Reading Mutations in a Nanobody Against a C-Type Lysozyme Inhibitor Domain

The starting design is a nanobody that rests its binding loops, the CDRs, mainly against the strands of its target, a C-type lysozyme inhibitor domain-containing protein. Every structure and outcome here is a computed prediction that no experiment has verified. Residues are numbered sequentially along each chain, without an antibody numbering scheme.

Target: MNRYKYAAALLGLAMLAGCAGKDYAESQQWNRWVCDSQAEVFWRYADPAHEKVDVRMGGSDVVHRLSLEPSGSGELYSDGTLSFHAKGEEGLVYRTANDDLLGRGCKAP

Starting design: QVQLVESGGGLVQAGGSLRLSCAASGNFSRLFVLGWYRQTPGSQRELVATISTNNGNFAGNTNYVDSVKGRFTISGDNAKNTVYLQMSSLKPEDTAVYYCNLVQIIPGDFEEYTYWGQGTQVTVSS

The two are predicted to dock like this:
């Protein structure tokens, strides 16, 4: 009788442990970069392979999940409209579709 | 090749105003930053103001060094490929050679190309 209660508890813990493997990005701290224009860019890796990033601009609550794309150097992340390009400790943020430069020379303060 | 030609400098009394112009010519991308820098003898060039692209036009974000905020305004005229620096409430410490600067950004390659004008002298007398 009592052994059934312990087995049920262990199964419950296993189910909770399985749910703990959610979105990788939620476990990551935001990197705050400041650009030459004083614009702020917040970003974090969204997966362990660094194939995706979350990006938001300062003053906005909208988070964009961008995917790694081919680039000549550094890492270019884009969703087809917003692009975040990092090389070493410096970044560039723009919207390609309308030639909108959101941040240049972005780096940790 | 990009060429930048500044004009509008001169001698002005403290409290006065000037408008600098920078005419850009040549073939450059639609993603760029235009700006004004200034330099006194024996010093490095100092940023004054920048304006970035929005929709391929001189209508993006502006930035100013603290010492000129509220006195200087950067703006652009796309039809003339010209950026302006409207300077008001001028002080003797604003005396410098003012340089126009264009940074062309190459998306996809993380590359930039920088161009400078020849400069225009601004002299503010007390």
């Amino acid at each position: 009788m009592n052994r059934y209660k312990y087995a049920a508890a262990l199964l419950g813990l296993a189910m909770l442990a399985g749910c703990a493997g959610k979105d990788y990005a939620e476990s990551q701290q935001w990197n705050r970069w400041v650009c030459d224009s004083q614009a702020e860019v917040f970003w974090r890796y969204a997966d362990p392979a660094h194939e995706k990033v979350d990006v938001r601009m300062g003053g906005s609550d909208v988070v964009h999940r961008l995917s790694l794309e081919p680039s000549g150097s550094g890492e270019l992340y884009s969703d087809g409209t917003l692009s975040f390009h990092a090389k070493g400790e410096e970044g560039l943020v723009y919207r390609t579709a309308n030639d909108d430069l959101l941040g240049r020379g972005c780096k940790a303060p | 090749q990009v060429q930048l030609v500044e004009s509008g400098g001169g001698l002005v009394q403290a409290g006065g105003s000037l408008r600098l112009s920078c005419a850009a010519s040549g073939n450059f991308s639609r993603l760029f930053v235009l700006g004004w820098y200034r330099q006194t003898p024996g010093s490095q060039r100092e940023l004054v103001a920048t304006i970035s692209t929005n929709n391929g036009n001189f209508a993006g974000n502006t930035n100013y060094v603290d010492s000129v905020k509220g006195r200087f305004t950067i703006s652009g005229d796309n039809a003339k490929n010209t950026v302006y620096l409207q300077m008001s409430s001028l002080k003797p410490e604003d005396t410098a050679v003012y340089y126009c600067n264009l940074v062309q950004i190459i998306p996809g390659d993380f590359e930039e190309y920088t161009y400078w004008g020849q400069g225009t002298q601004v002299t503010v007398s007390s």

In CDR1, binder R30 forms a salt bridge with target D99, and L31 lies against target Y94, D99 and L101. CDR2 hydrogen-bonds to the target backbone at N98, D99 and L101. In CDR3, binder I105 meets target L92, L101 and R104, E112 pairs with R104, and F110 covers target H85, A86, K87, E90 and G91. Every mutation below is in the binder, and each mutant is compared with the baseline, the best design so far.

Could N55D cost the binder some of its grip on the target? No, the predicted grip stays as before. This CDR2 residue hydrogen-bonds to target N98 from backbone to backbone, which aspartate does as readily as asparagine. The baseline is unchanged.

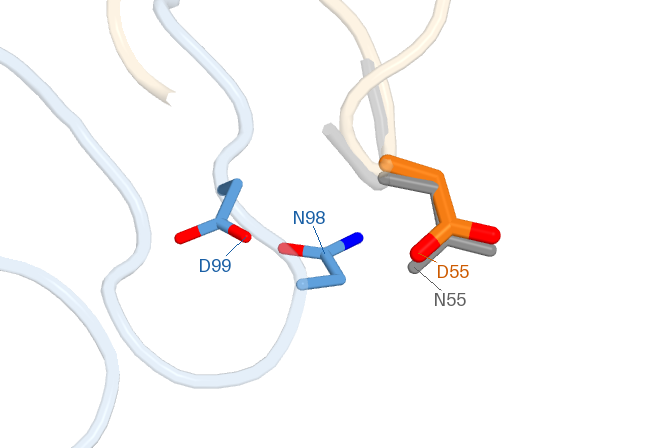
N55D beside target N98 and D99, with the old side chain in gray, the new one in orange and target residues in blue. Throughout, dashed lines are the polar contacts of just the one model drawn; a bond that most other predictions lack is treated as absent in the text.

What do L31N and N54K together do to binding? They weaken predicted binding sharply, and both are dropped. Binder L31 had nestled against target Y94, D99 and L101, while N54 grazed D99 and D100. The mutant cannot be placed reliably on the target. Putting a polar side chain against a partly hydrophobic patch is a plausible cause, but the lysine may share the blame.

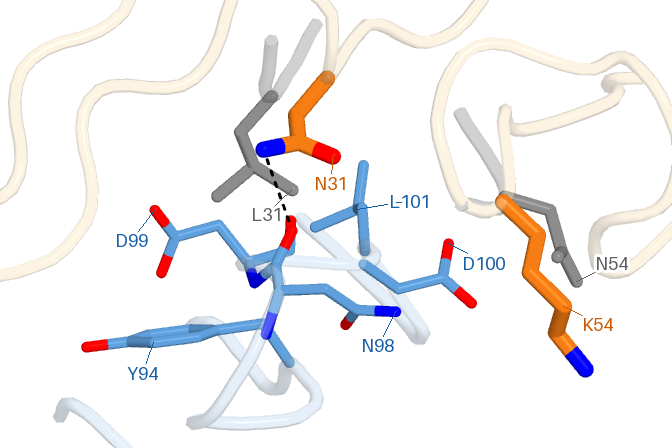
L31N and N54K with target Y94, N98, D99, D100 and L101.

True or false: with N54I, the binder no longer binds the target as well as the baseline. False; it is predicted to bind about as well. Like asparagine, isoleucine only brushes target D99 and D100, now along with N98. There seems to be little to gain or lose in so light a touch, and the baseline stands.

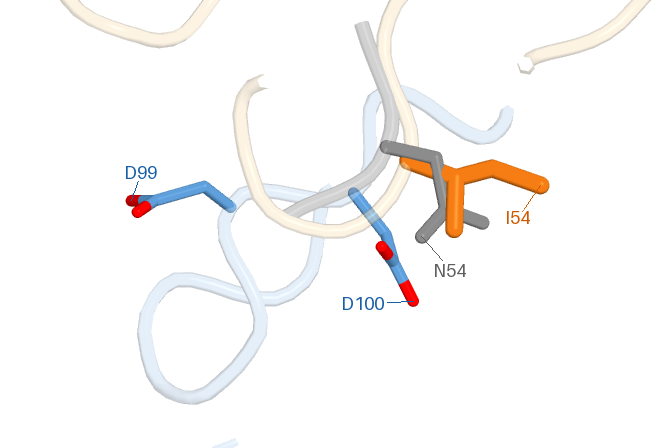
N54I near target D99 and D100.

Should the pair N55A and G108D be avoided? Not necessarily; it is predicted to be neutral. Binder A55 loses the backbone bond to target N98, while D108 in CDR3 keeps the one to G72. Binder P107 gains a hydrogen bond to target H85 as D109 loses its bond to S73. These shifts may offset one another, and neither mutation is kept.

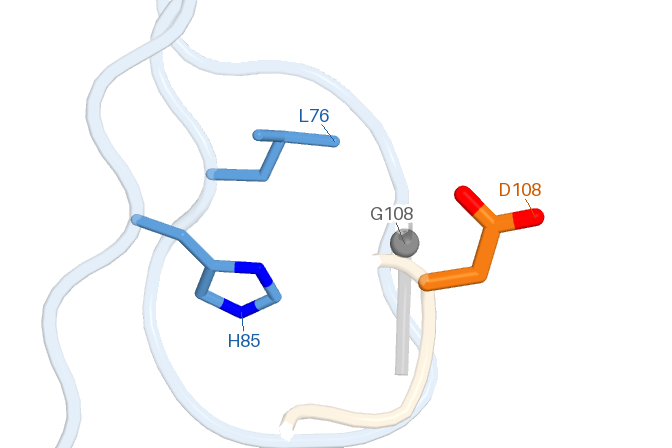
G108D near target L76 and H85.

Will N55Q let the binder engage the target more strongly? No, about as strongly in the model, so it is set aside. The longer amide preserves the backbone bond to target N98 and adds no contact.

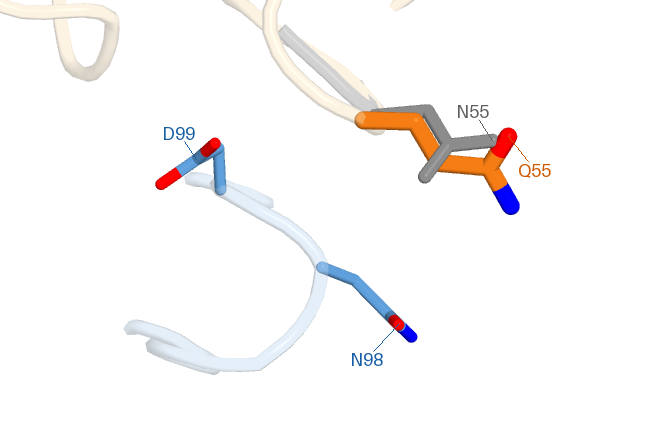
N55Q beside target N98 and D99.

Could R30Y loosen the binder's hold? No, the predicted hold is much the same. Arginine's salt bridge with target D99 disappears, and tyrosine finds no lasting partner. The bridge seems dispensable, perhaps because water competes well for exposed charges. R30 stays in the baseline.

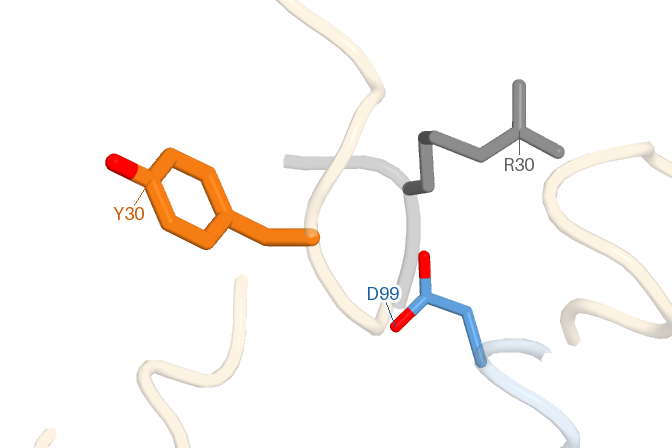
R30Y near target D99.

What do V33E and F110W together do to binding? They strengthen predicted binding, and this mutant becomes the baseline. In CDR1, valine hardly reached target L101 and R104, whereas glutamate lies against R104 and forms a salt bridge with it. In CDR3, the larger tryptophan ring keeps phenylalanine's contacts and extends to target L92.

Elsewhere, binder T50 meets target S37 and S52 bonds to the backbone of L101, while binder N63 and G108 lose their bonds to target D36 and G72. Both mutations suit their surroundings chemically, so the credit cannot be divided from this mutant alone.

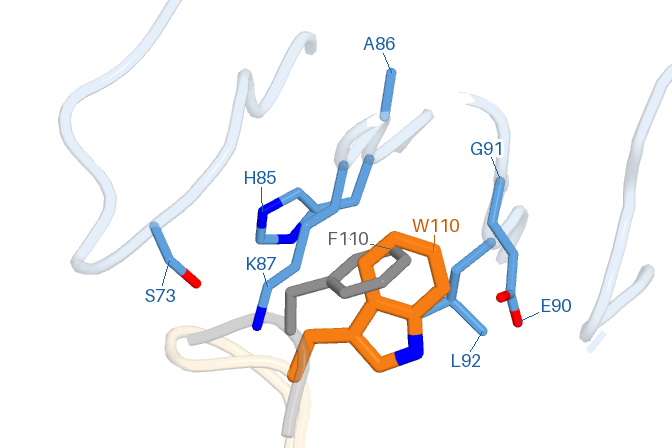
F110W with target S73, H85, A86, K87, E90, G91 and L92.

True or false: with G56T and W110R, the binder falls short of the baseline. True, it is predicted to bind less well, and both are discarded. Binder G56 skimmed target N98 and D99, but threonine makes no stable contact. R110 bonds to the backbone of target H85 and still meets K87 and L92, yet gives up A86, E90 and G91. Binder D109 also loses its bond to target S73. A positive charge beside K87 could be unfavorable, as could the loss of glycine's flexibility in CDR2.

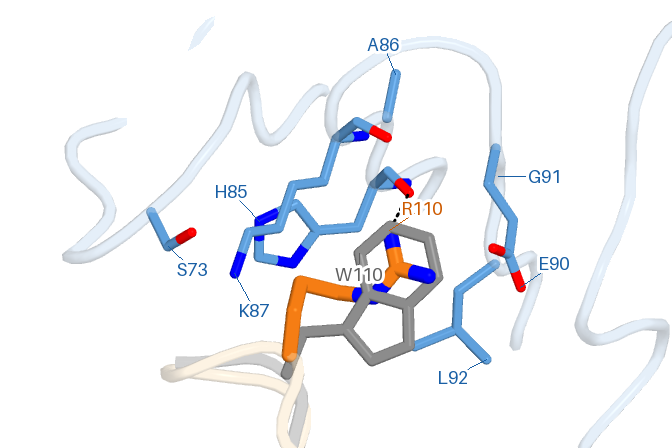
W110R with target H85, A86, K87, E90, G91 and L92.

Should S29P with T53S be avoided? Not necessarily; the pair is neutral in the prediction and is not adopted. Binder position 29 stays out of regular contact with the target. Serine at 53 retains threonine's hydroxyl and its bonds to the backbone of target D99 and L101. Added contacts from binder L47 to target Q38 and from N54 to D100 bring no net gain.

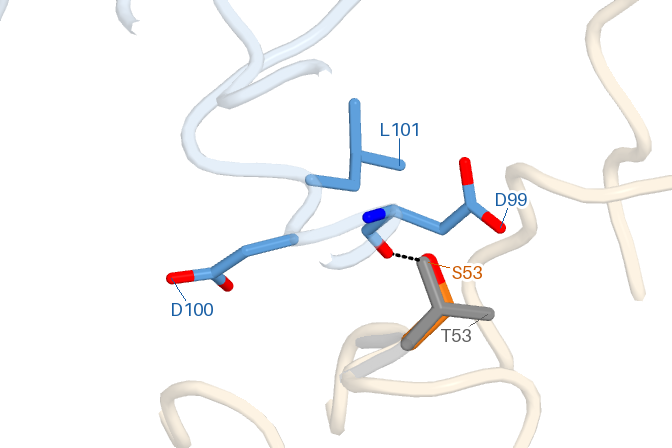
T53S beside target D99, D100 and L101.

Will T53Y and G108N let the binder engage the target more strongly? No, far less strongly by the prediction, and both are rejected. Binder N108 restores a backbone bond to target G72, but Y53 loses the bonds to D99 and L101 and merely grazes D100. Its neighbors S52 and N55 lose their bonds to the target backbone too. The bulky ring probably pries CDR2 away, though it is not tested alone.

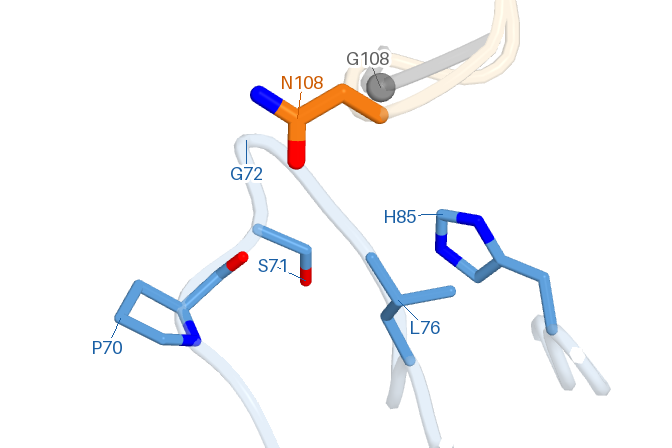
G108N near target P70, S71, G72, L76 and H85.

Could S52A cost the binder some of its grip? No, the modelled grip holds, and the baseline remains. Alanine cannot make serine's hydrogen bond to the backbone of target L101, but still rests against that residue. This hydroxyl appears optional.

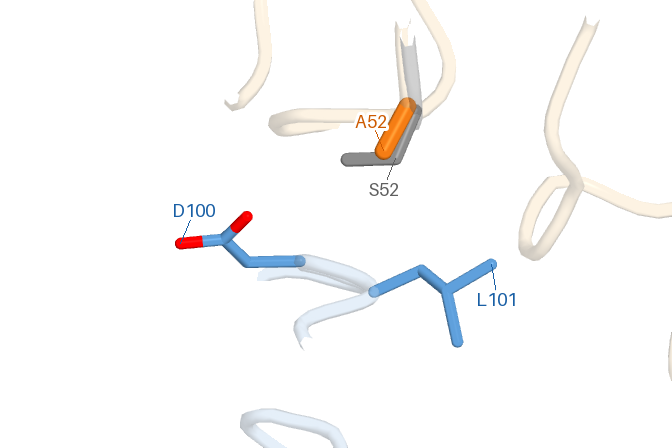
S52A beside target D100 and L101.

What does W110N do to binding? Nothing notable; predicted binding holds steady, and W110 is retained. Asparagine covers less surface but still touches target H85 and L92, and it hydrogen-bonds to H85 and K87. Binder G108 and D109 gain bonds to target G72 and K87, while I105 and P107 slip off L101 and Y94. Polar contacts apparently make up for the lost ring.

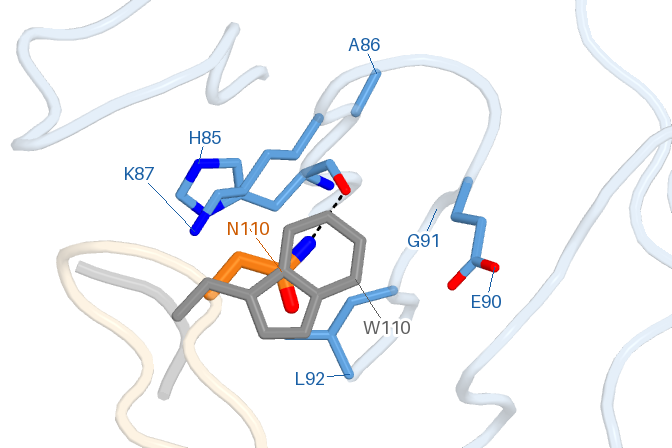
W110N with target H85, A86, K87, E90, G91 and L92.

True or false: with T53S alone, the binder no longer matches the baseline's hold on the target. False; it is predicted to bind better, and this becomes the baseline. The bonds to target D99 and L101 are unchanged, so the contacts do not explain the gain. Removing a methyl group may ease a tight fit, a benefit that S29P could have masked earlier.

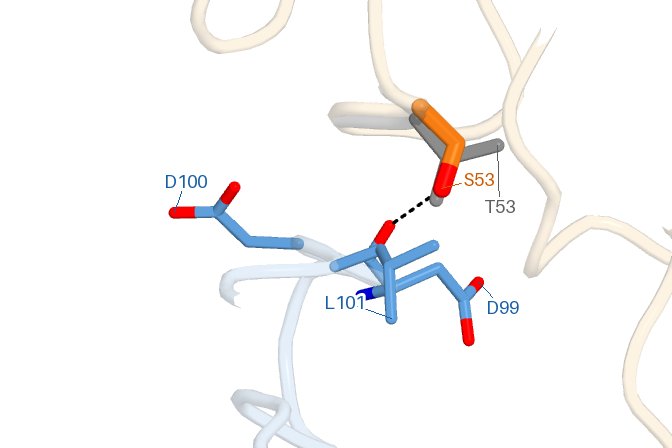
T53S with target D99, D100 and L101.

Should N54S with N55M be avoided? No, the pair boosts predicted binding and joins the baseline. Binder S54 turns a glancing contact into a hydrogen bond with target D100. M55 keeps the backbone bond to target N98 and also settles against that residue. Binder S52 loses its bond to L101, which already looked expendable. Either mutation, or both, could supply the gain.

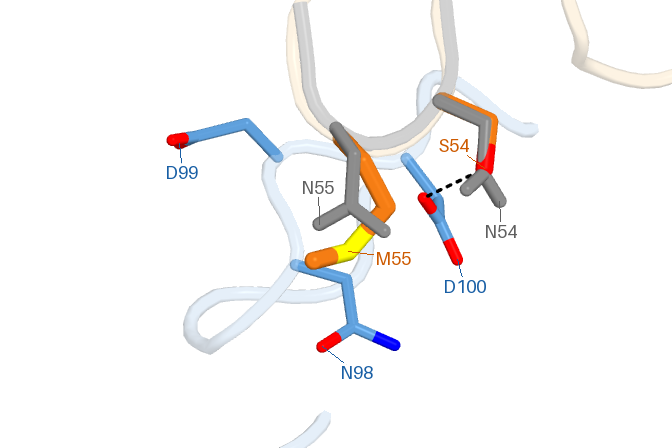
N54S and N55M beside target N98, D99 and D100.

Will D109Y let the binder engage the target more strongly? No, less strongly in the model, so D109 stays. This CDR3 residue trades its backbone hydrogen bond to target S73 for contact with G72. Binder G108 regains its bond to G72, but E112 loses its salt bridge with target R104. The ring may shift the loop at the expense of that charge pair.

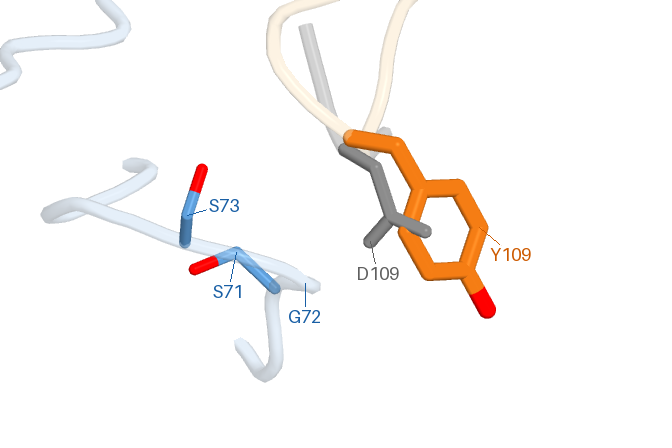
D109Y near target S71, G72 and S73.

Could F32L cost the binder some of its grip? Yes, the predicted grip loosens greatly, and the mutation is dropped. Both side chains make only faint contact with target L101, and binder S52 even regains its bond there, so the contacts leave the loss unexplained. Phenylalanine may support the shape of CDR1 from within the binder.

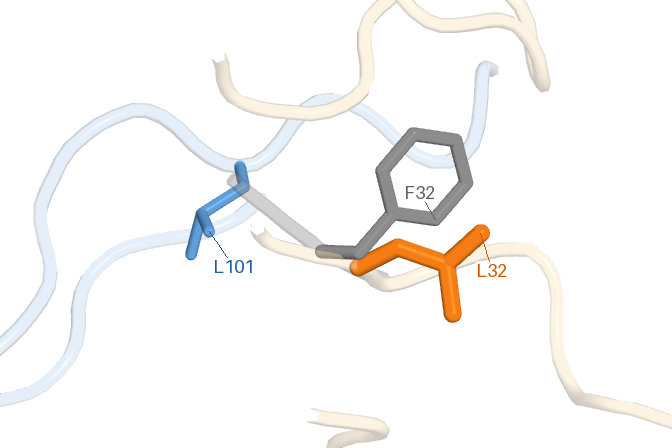
F32L near target L101.

What does E33Y do to binding? It weakens predicted binding, so E33 remains. Tyrosine still lies against target L101 and R104, but offers R104 a neutral hydrogen bond in place of a salt bridge. Binder L47 and T50 also lose touch with target S37, and L47 with Q38. Both glutamate's charge and its smaller size probably suit this spot.

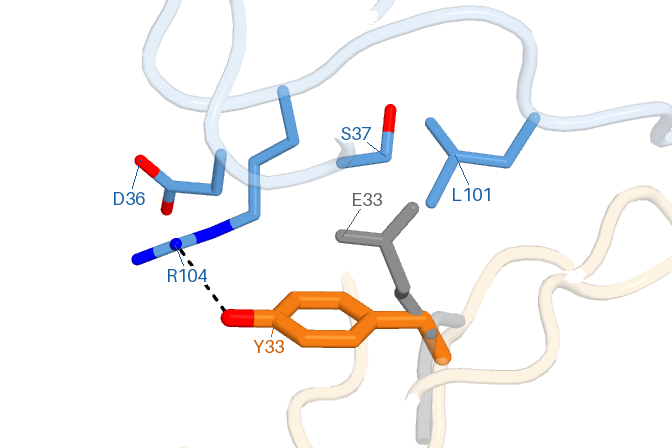
E33Y with target D36, S37, L101 and R104.

True or false: with F32I and S53A, the binder binds less well than the baseline. True, far less well by the prediction, and neither is kept. Binder I32 remains at the fringe of target L101, while A53 loses the bonds to D99 and L101. Binder L31 and I105 leave L101, and S54 loses its bond to D100, although S52 gains bonds to both. Since F32L alone is so costly, losing the ring could account for this without any harm from alanine.

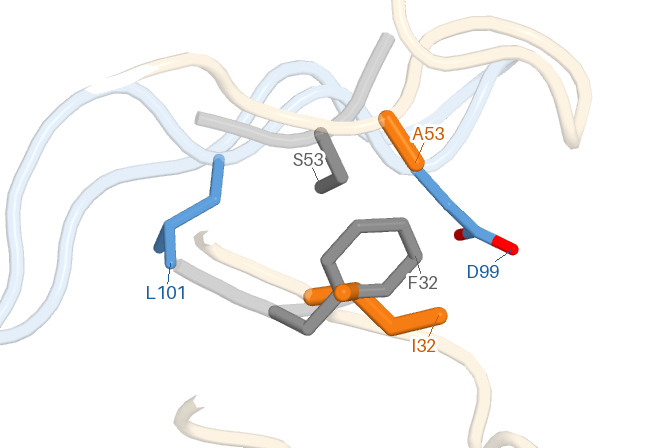
F32I and S53A near target D99 and L101.

Should S52R with W110F be avoided? Yes, predicted binding drops steeply, and the baseline stands. Binder R52 reaches target L102 and hydrogen-bonds to S37 and L101, but E33 comes away from L101 and L47 from S37 and Q38. F110 covers the same residues as tryptophan, without its backbone bond to target K87. Position 110 has tolerated a more drastic change, so crowding by arginine is the likelier cause, though it is not isolated.

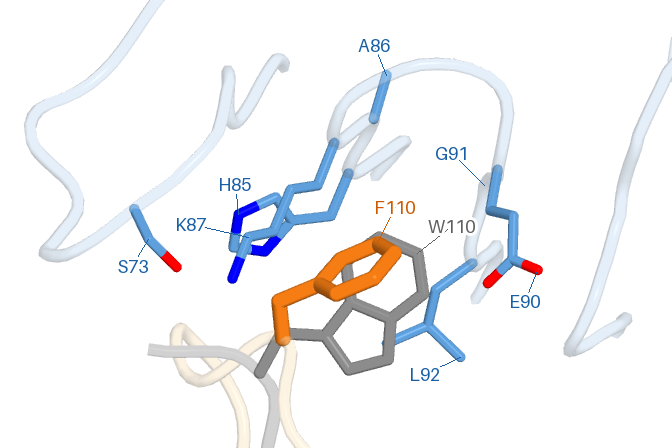
W110F with target H85, A86, K87, E90, G91 and L92.

The best design overall carries V33E, T53S, N54S, N55M and F110W. It has a confidently modelled interface and is predicted to bind far better than the starting design.

Final design: QVQLVESGGGLVQAGGSLRLSCAASGNFSRLFELGWYRQTPGSQRELVATISSSMGNFAGNTNYVDSVKGRFTISGDNAKNTVYLQMSSLKPEDTAVYYCNLVQIIPGDWEEYTYWGQGTQVTVSS

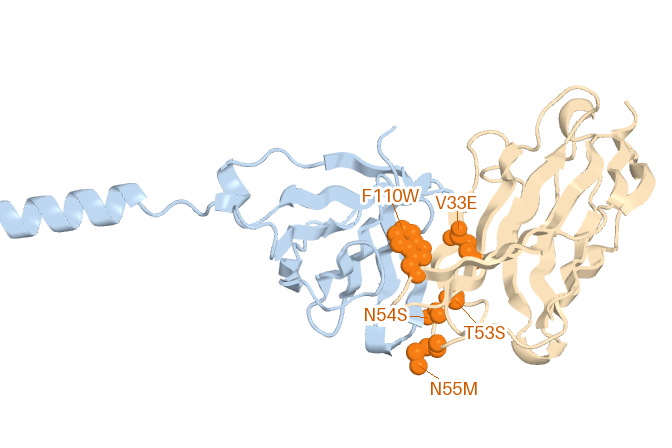
The whole final complex, with the target in pale blue, the binder in pale orange and side chains that differ from the start as orange spheres.

The predictions favor a binder that follows the target backbone from N98 to L101 with a small hydroxyl-bearing residue at 53, preferably serine, followed by the pair S54 and M55. They favor acidic residues at binder positions 33 and 112 to meet target R104. Hydrophobic L31 and I105 cover target Y94, L92 and L101 between them, and F32 is worth preserving despite its slight contact. Tryptophan at 110 suits the surface around target H85 and L92, although asparagine does about as well, and position 30 need not be charged.

The predictions argue against leucine at 32 and tyrosine at 33 or 109. With less certainty, because these come from paired mutations, they also discourage bulky residues at 52 or 53, isoleucine at 32, a polar residue at 31 and arginine at 110.